# Designing a minibinder against a molybdopterin oxidoreductase

This site on a molybdopterin oxidoreductase from the Terrabacteria group poses a mixed chemical problem. A threonine-rich strand presents polar backbone groups and hydroxyls alongside hydrophobic helix residues and several charged side chains, and one small binder has to accommodate them all.

Target sequence, possibly a single domain of the protein: MEKMLVCIQCPQGCKLTVSHSGEGVSVTGNKCPRGASYAQQELINPCRTLTTTVRTAFVDFPLLPVRTLGEIPLKSVFGAMGEISRLVVKKRLRPGDVVLEKLYNTDVALIATDDMTMGEKYAKGSEDYGRDGILS

Starting binder, 66 residues: QSEEFKRQLKKFVELVRKAGEEPPRPLYAFWLILPNGKYSKKVYLLEIDGDKITIIASQDNELSLQ

Co-folded model of the target and the binder:
Amino acid sequence: MEKMLVCIQCPQGCKLTVSHSGEGVSVTGNKCPRGASYAQQELINPCRTLTTTVRTAFVDFPLLPVRTLGEIPLKSVFGAMGEISRLVVKKRLRPGDVVLEKLYNTDVALIATDDMTMGEKYAKGSEDYGRDGILS
Amino acid sequence: QSEEFKRQLKKFVELVRKAGEEPPRPLYAFWLILPNGKYSKKVYLLEIDGDKITIIASQDNELSLQ
Repeated sequence: MEKMLVCIQCPQGCKLTVSHSGEGVSVTGNKCPRGASYAQQELINPCRTLTTTVRTAFVDFPLLPVRTLGEIPLKSVFGAMGEISRLVVKKRLRPGDVVLEKLYNTDVALIATDDMTMGEKYAKGSEDYGRDGILS
Repeated sequence: QSEEFKRQLKKFVELVRKAGEEPPRPLYAFWLILPNGKYSKKVYLLEIDGDKITIIASQDNELSLQ
């Protein structure tokens, strides 16, 4: 089989042709060794940054977008989703806050990508009517 | 898939794209929220290219939610 990829290992953006036969993997189109290594890895053990949502305990923010901090093997994705499905975020998080330090069978953390504290902006609206500050 | 599926998928995409910063080689995973408020057992893997959403795989999650 043959597959076309664009190398992300160097600024050249080489168009790679990757062939797989019963005896191995061959790569052409690379201008440096890193391109060949990248293409071989993509065929043997593809990795992705996983992005999804996790449930929260907050009725005003029921789903929190999250992603892995780094890439995980594609073969680990469904197991990782199983672990995520059992989570409920019970604390107001901000982008970059860690939801899990070690996702499933990987050494990769799961982090929040949205701000659960943005609702605090709504509390400022009342001060326009009472310059004297009054009860709050 | 139903109109509810499409509505929830659109909402999911809005949530995950809102952050602005896109990581390298992203893969998106989506569950449907059932009428009882729980996740469906089926997980959908998505690729999103501009406005195009492609479901590239789906599988019942063996470790489904409690």

All structures and outcomes described here are computed predictions, plausible but untested by experiment.

At the start, binder Leu27 and Ala29, in the first strand, pair with the backbone of target Thr49 and Thr51. The binder's first helix lies against the same target strand, while its Val43, Leu45 and Gln59 meet target Phe78. Each round modifies the best design so far, called the reference.

## Round 1: Leu27Pro

Leu27Pro ranks far worse than the starting design, which remains the reference. Leucine contacts target Arg48 and Val77 and makes backbone hydrogen bonds with Thr49 and Thr51. Proline keeps only Arg48 and Thr51, and the preceding binder loop also loses contacts. Because proline has no amide hydrogen and restricts the backbone, it probably disrupts the strand pairing.

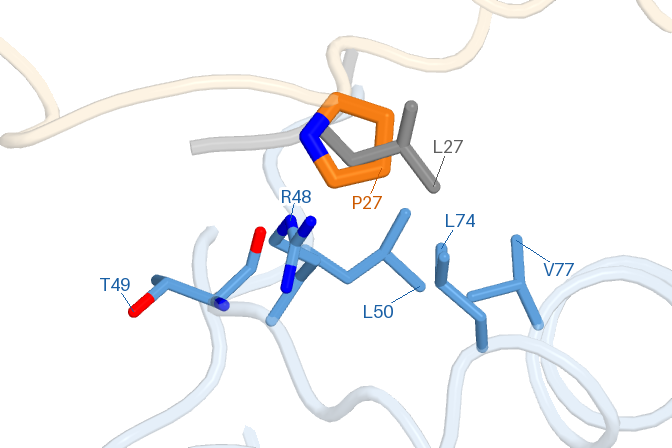
Leu27Pro, with the old side chain in gray, the new in orange, and target residues including Arg48, Thr49 and Val77 in blue. Here and below, any dashes link polar atoms that lie close in one sampled model; a bond that most other predictions lack is treated as absent in the text.

## Round 2: Pro23Val and Tyr39Lys

Together, Pro23Val and Tyr39Lys rank better and are carried forward. Both lie in loops. Valine retains proline's contacts with target Thr49 and Arg67, while position 39 moves from target Arg55 and Leu63 to Ser85. Binder Glu22 gains a salt bridge to target Arg67, and binder Lys18 loses one to Asp114. A less constrained loop may help, but neither substitution can be credited alone.

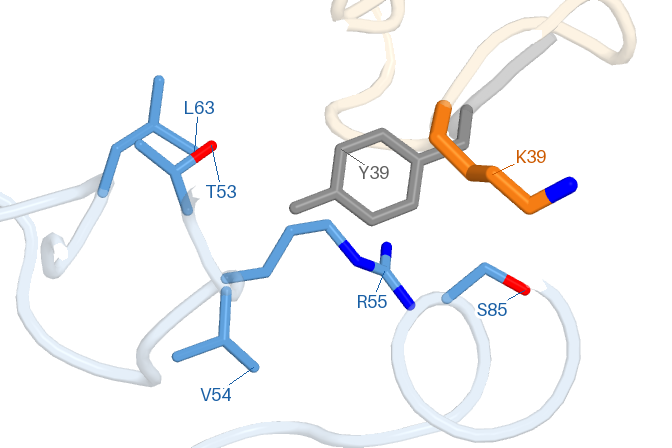
Tyr39Lys beside target Thr53, Arg55, Leu63 and Ser85.

## Round 3: Leu63Phe

The binder substitution Leu63Phe leaves the ranking about level and is not kept. In the reference, this loop leucine has no persistent target contact, whereas phenylalanine reaches target Phe78 and Gly82. The extra packing brings no evident advantage.

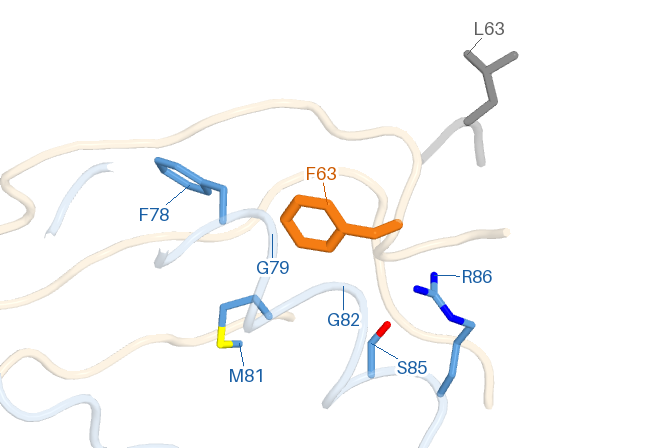
Leu63Phe near target Phe78 and Gly82, with the old binder overlaid on the new pose.

## Round 4: Leu27Asn and Lys38Glu

Combining Leu27Asn with Lys38Glu is predicted to weaken binding, so the reference stands. Asparagine preserves its backbone pairing but loses target Val77, and binder Leu45 comes away from Val77 and Phe78. Loop position 38 only grazes target Arg55 with either charge. A polar amide beside a hydrophobic patch seems the likelier cause, although the two effects are not separated.

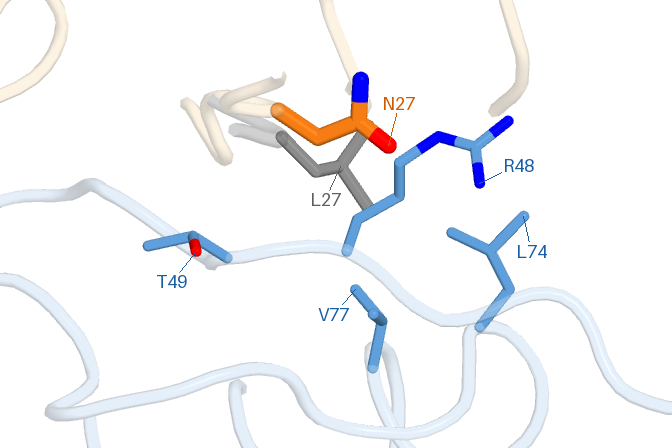
Leu27Asn with target Arg48, Thr49, Leu74 and Val77.

## Round 5: Ala29Arg

With Ala29Arg, the design ranks far lower and is dropped. This strand alanine lies against target Met81, with its backbone bonded to Thr51 and Thr52. Arginine retains these contacts and adds packing and a hydrogen bond to Thr52, but the binder shifts and its Glu22 loses target Arg67. There is probably too little room for so long a side chain.

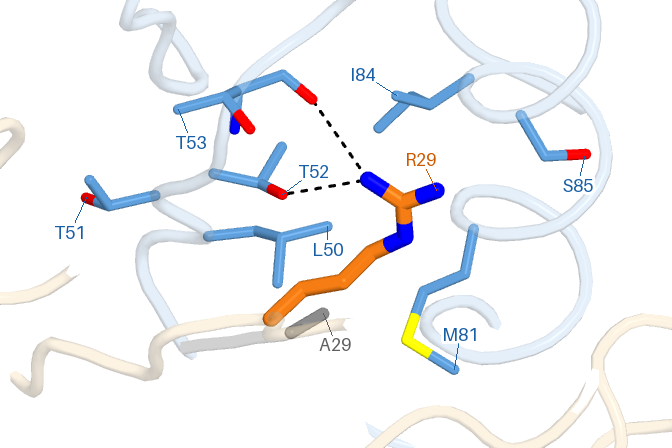
Ala29Arg among target Thr51, Thr52 and Met81.

## Round 6: Arg25Pro

Arg25Pro ranks worse, leaving the reference unchanged. This loop arginine forms salt bridges with target Glu42 and Glu71, touches Ile8 and pairs with the Thr49 backbone, though it sits near the positive charge of Arg48. Proline merely brushes Thr49. Its rigid ring may distort the approach to the binder's first strand, so the cost need not come from the lost salt bridges.

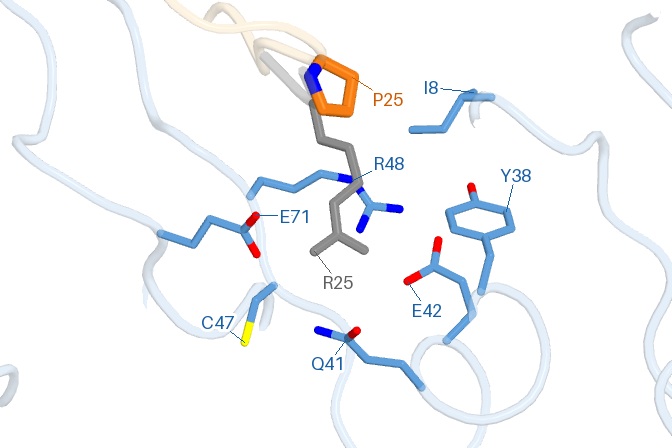
Arg25Pro near target Glu42, Arg48 and Glu71.

## Round 7: Val16Thr and Gly37Glu

Val16Thr and Gly37Glu make little difference to the ranking and are set aside. In the helix, threonine resembles valine in shape and still rests on target Thr51 and Thr52. In the loop, glutamate gives up glycine's backbone hydrogen bond to target Arg55 and finds no lasting partner, despite its complementary charge.

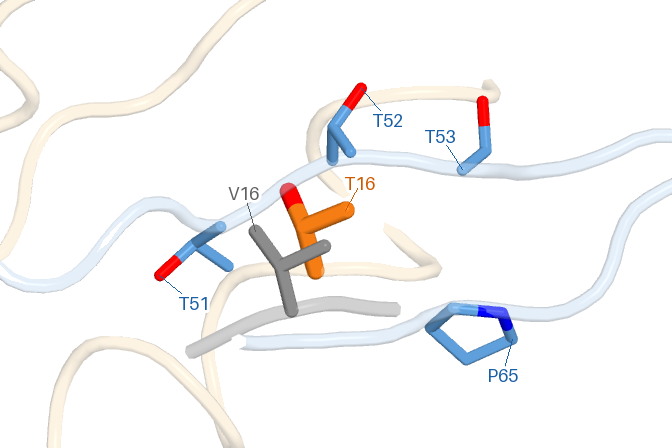
Val16Thr against target Thr51, Thr52, Thr53 and Pro65.

## Round 8: Ala57Glu

Ala57Glu ranks on a par with the reference, which is retained. Alanine, in the third strand, has no stable contact with the target, while glutamate extends to target Phe78. A charged side chain may gain little from touching an aromatic surface.

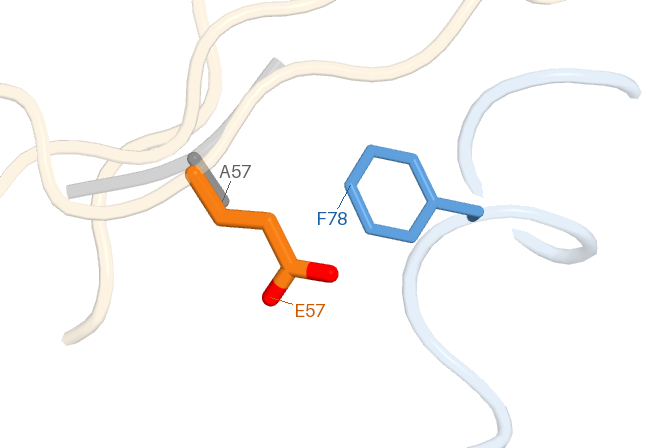
Ala57Glu beside target Phe78.

## Round 9: Trp31Gln

Trp31Gln is predicted to strengthen binding and gives the new reference. The loop tryptophan covers target Met81, Ile84 and Ser85, whereas glutamine touches only Met81. Meanwhile, binder Lys39 gains a hydrogen bond to the backbone of target Thr53. Removing the bulky indole may give that lysine room to settle against the strand.

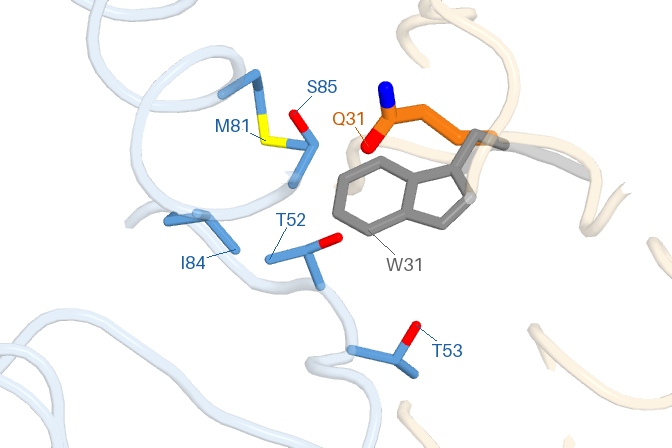
Trp31Gln with target Thr53, Met81, Ile84 and Ser85.

## Round 10: Tyr28Trp

The Tyr28Trp design ranks lower and is discarded. Either aromatic ring at this strand position lies against target Thr51, so the contacts do not explain the loss.

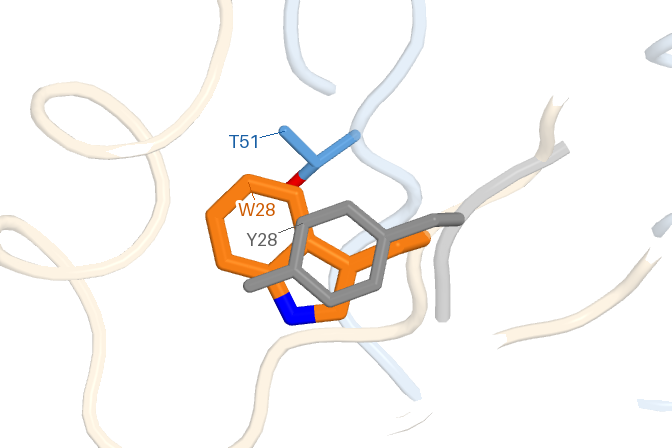
Tyr28Trp beside target Thr51.

## Round 11: Arg25Ile and Tyr28His

Pairing Arg25Ile with Tyr28His leaves the ranking essentially unchanged, and the reference stays. Isoleucine gives up the salt bridges to target Glu42 and Glu71 and the backbone bond to Thr49, but replaces the like-charge encounter with Arg48 by packing. Histidine keeps the contact with target Thr51 and adds a hydrogen bond to it. The gains and losses may cancel, or each may be small.

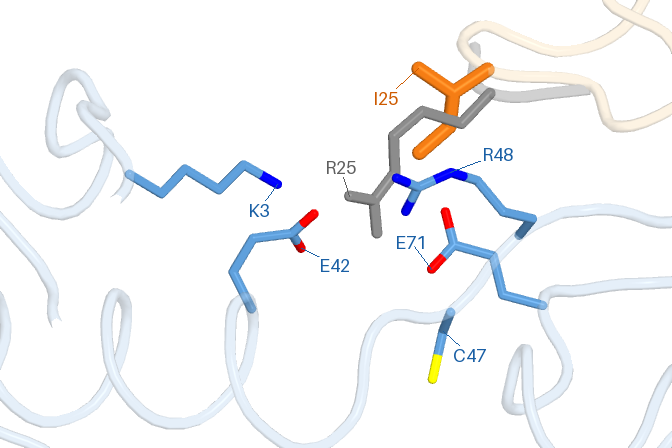
Arg25Ile near target Glu42, Arg48 and Glu71.

## Round 12: Arg25Ala and Leu27Ile

Arg25Ala with Leu27Ile ranks about the same and is not adopted. Alanine loses the salt bridges and the potential repulsion from target Arg48, yet keeps the backbone bond to Thr49. Isoleucine maintains the strand pairing and the Arg48 contact, exchanging target Val77 for Leu50. This suggests that the charge at position 25 is dispensable and that position 27 accepts another aliphatic residue.

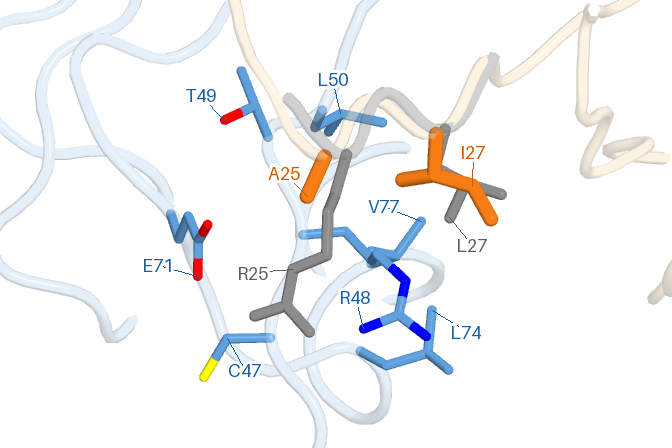
Arg25Ala and Leu27Ile with target Arg48, Thr49, Leu50 and Val77.

## Round 13: Val16Phe and Gln59Trp

Val16Phe and Gln59Trp together rank worse, and neither is kept. Phenylalanine adds target Pro65 to valine's contacts with Thr51 and Thr52, while the loop tryptophan adds target Met81 to Phe78. However, the binder moves, and its helix loses contact with target Leu63 and Thr113, along with the salt bridge to Arg67. One or both large rings probably push it out of position.

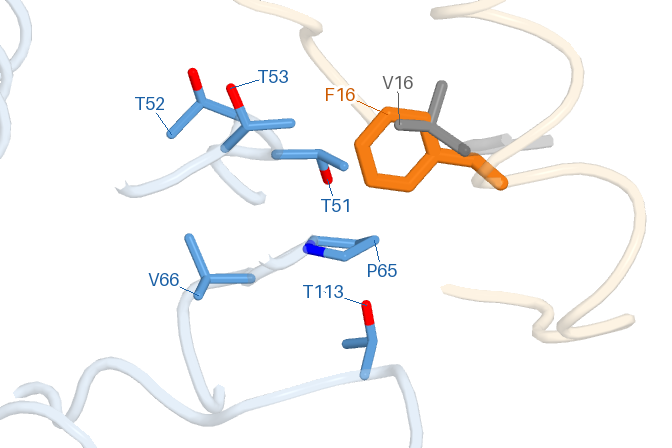
Val16Phe near target Thr51, Thr52 and Pro65, with the old binder overlaid on the new pose.

## Round 14: Gln31Phe and Lys39Trp

Binding is predicted to weaken with Gln31Phe and Lys39Trp, so the reference holds. Phenylalanine touches target Ser85 as well as Met81. Tryptophan keeps lysine's contacts with target Arg55 and Ser85 and adds Val54, but lacks its hydrogen bonds to Thr53. Aromatic packing seems a poor replacement for those bonds, though either substitution could be responsible.

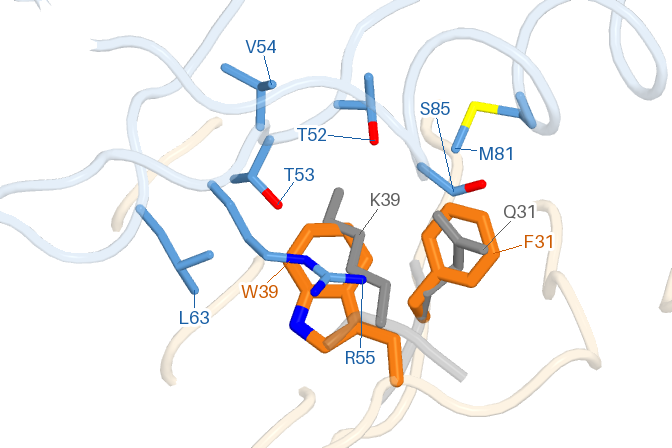
Gln31Phe and Lys39Trp among target Thr53, Val54, Arg55, Met81 and Ser85.

## Round 15: Tyr28Leu and Gly37Trp

The design carrying Tyr28Leu and Gly37Trp ranks lower and is not retained. Leucine meets target Thr51 as tyrosine does, and position 37 still only skims target Arg55. The binder shifts, its Val16 loses target Thr52, and its Glu21 replaces Glu22 as the partner of target Arg67. The local contacts do not reveal which substitution causes this.

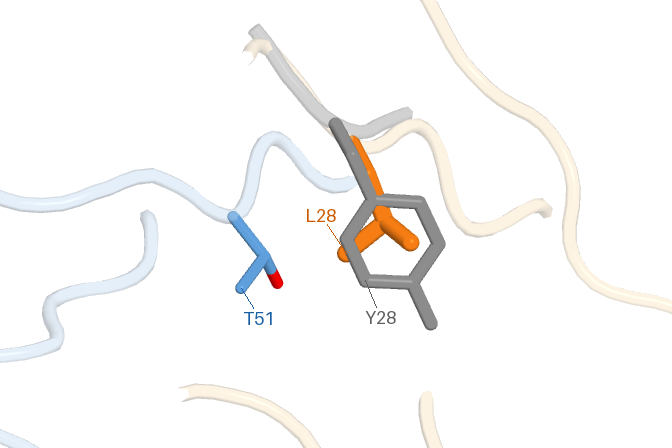
Tyr28Leu beside target Thr51.

## Round 16: Val23Asp and Lys39Tyr

Val23Asp plus Lys39Tyr ranks worse, and the reference is kept. Aspartate stays against target Thr49 and turns valine's packing on Arg67 into a salt bridge. Tyrosine still contacts target Arg55 and Ser85 but loses the hydrogen bonds to Thr53. That loss echoes round 14, although the cost of stripping water from aspartate could also contribute.

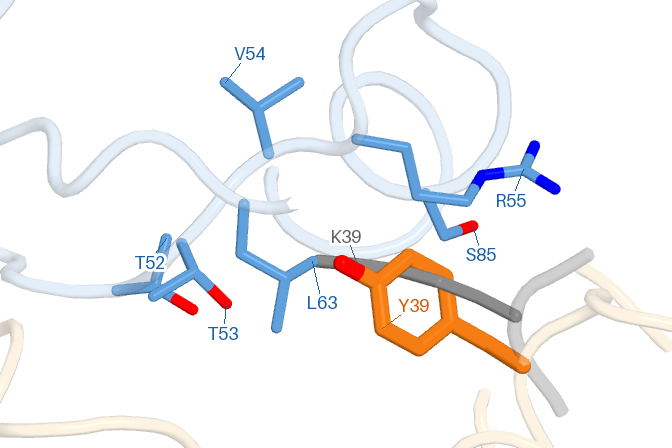
Lys39Tyr with target Thr53, Arg55 and Ser85.

## The final design: Pro23Val, Trp31Gln and Tyr39Lys

The best design is the one from round 9, carrying Pro23Val, Trp31Gln and Tyr39Lys. It ranks far better than the start, and its interface is predicted with confidence.

Final sequence: QSEEFKRQLKKFVELVRKAGEEVPRPLYAFQLILPNGKKSKKVYLLEIDGDKITIIASQDNELSLQ

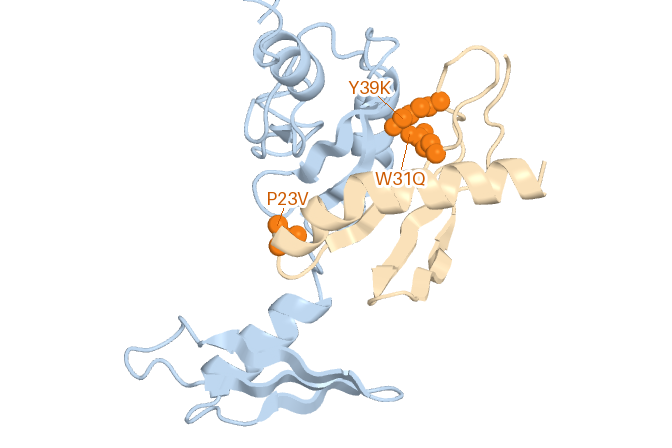
The final complex, with the target in pale blue, the binder in pale orange, and side chains that differ from the start as orange spheres.

## What this target wants from a binder

The predictions favor an interface built on backbone pairing between binder positions 27 and 29 and target Thr49 and Thr51. Position 27 suits an aliphatic residue, leucine or apparently isoleucine, and alanine is much preferred to arginine at 29. Tyrosine outranks tryptophan at 28, where histidine appears tolerated. Around this strand, binder Phe12, Leu15 and Val16 cover target Thr51 to Thr53, while binder Val43, Leu45 and Gln59 meet target Phe78.

In the loops, the favored combination is valine at 23, glutamine at 31 and a lysine at 39 that hydrogen-bonds to target Thr53. Only the glutamine's benefit is shown in isolation. Position 25 appears not to need its salt bridges.

The predictions argue against proline at 25 or 27 and, less certainly, against a polar residue at 27 or an aromatic one at 39. They also discourage adding bulk simply to gain contact, since larger side chains at the margins, positions 57 and 63, bring no clear benefit, and enlargements that shift the binder rank lower.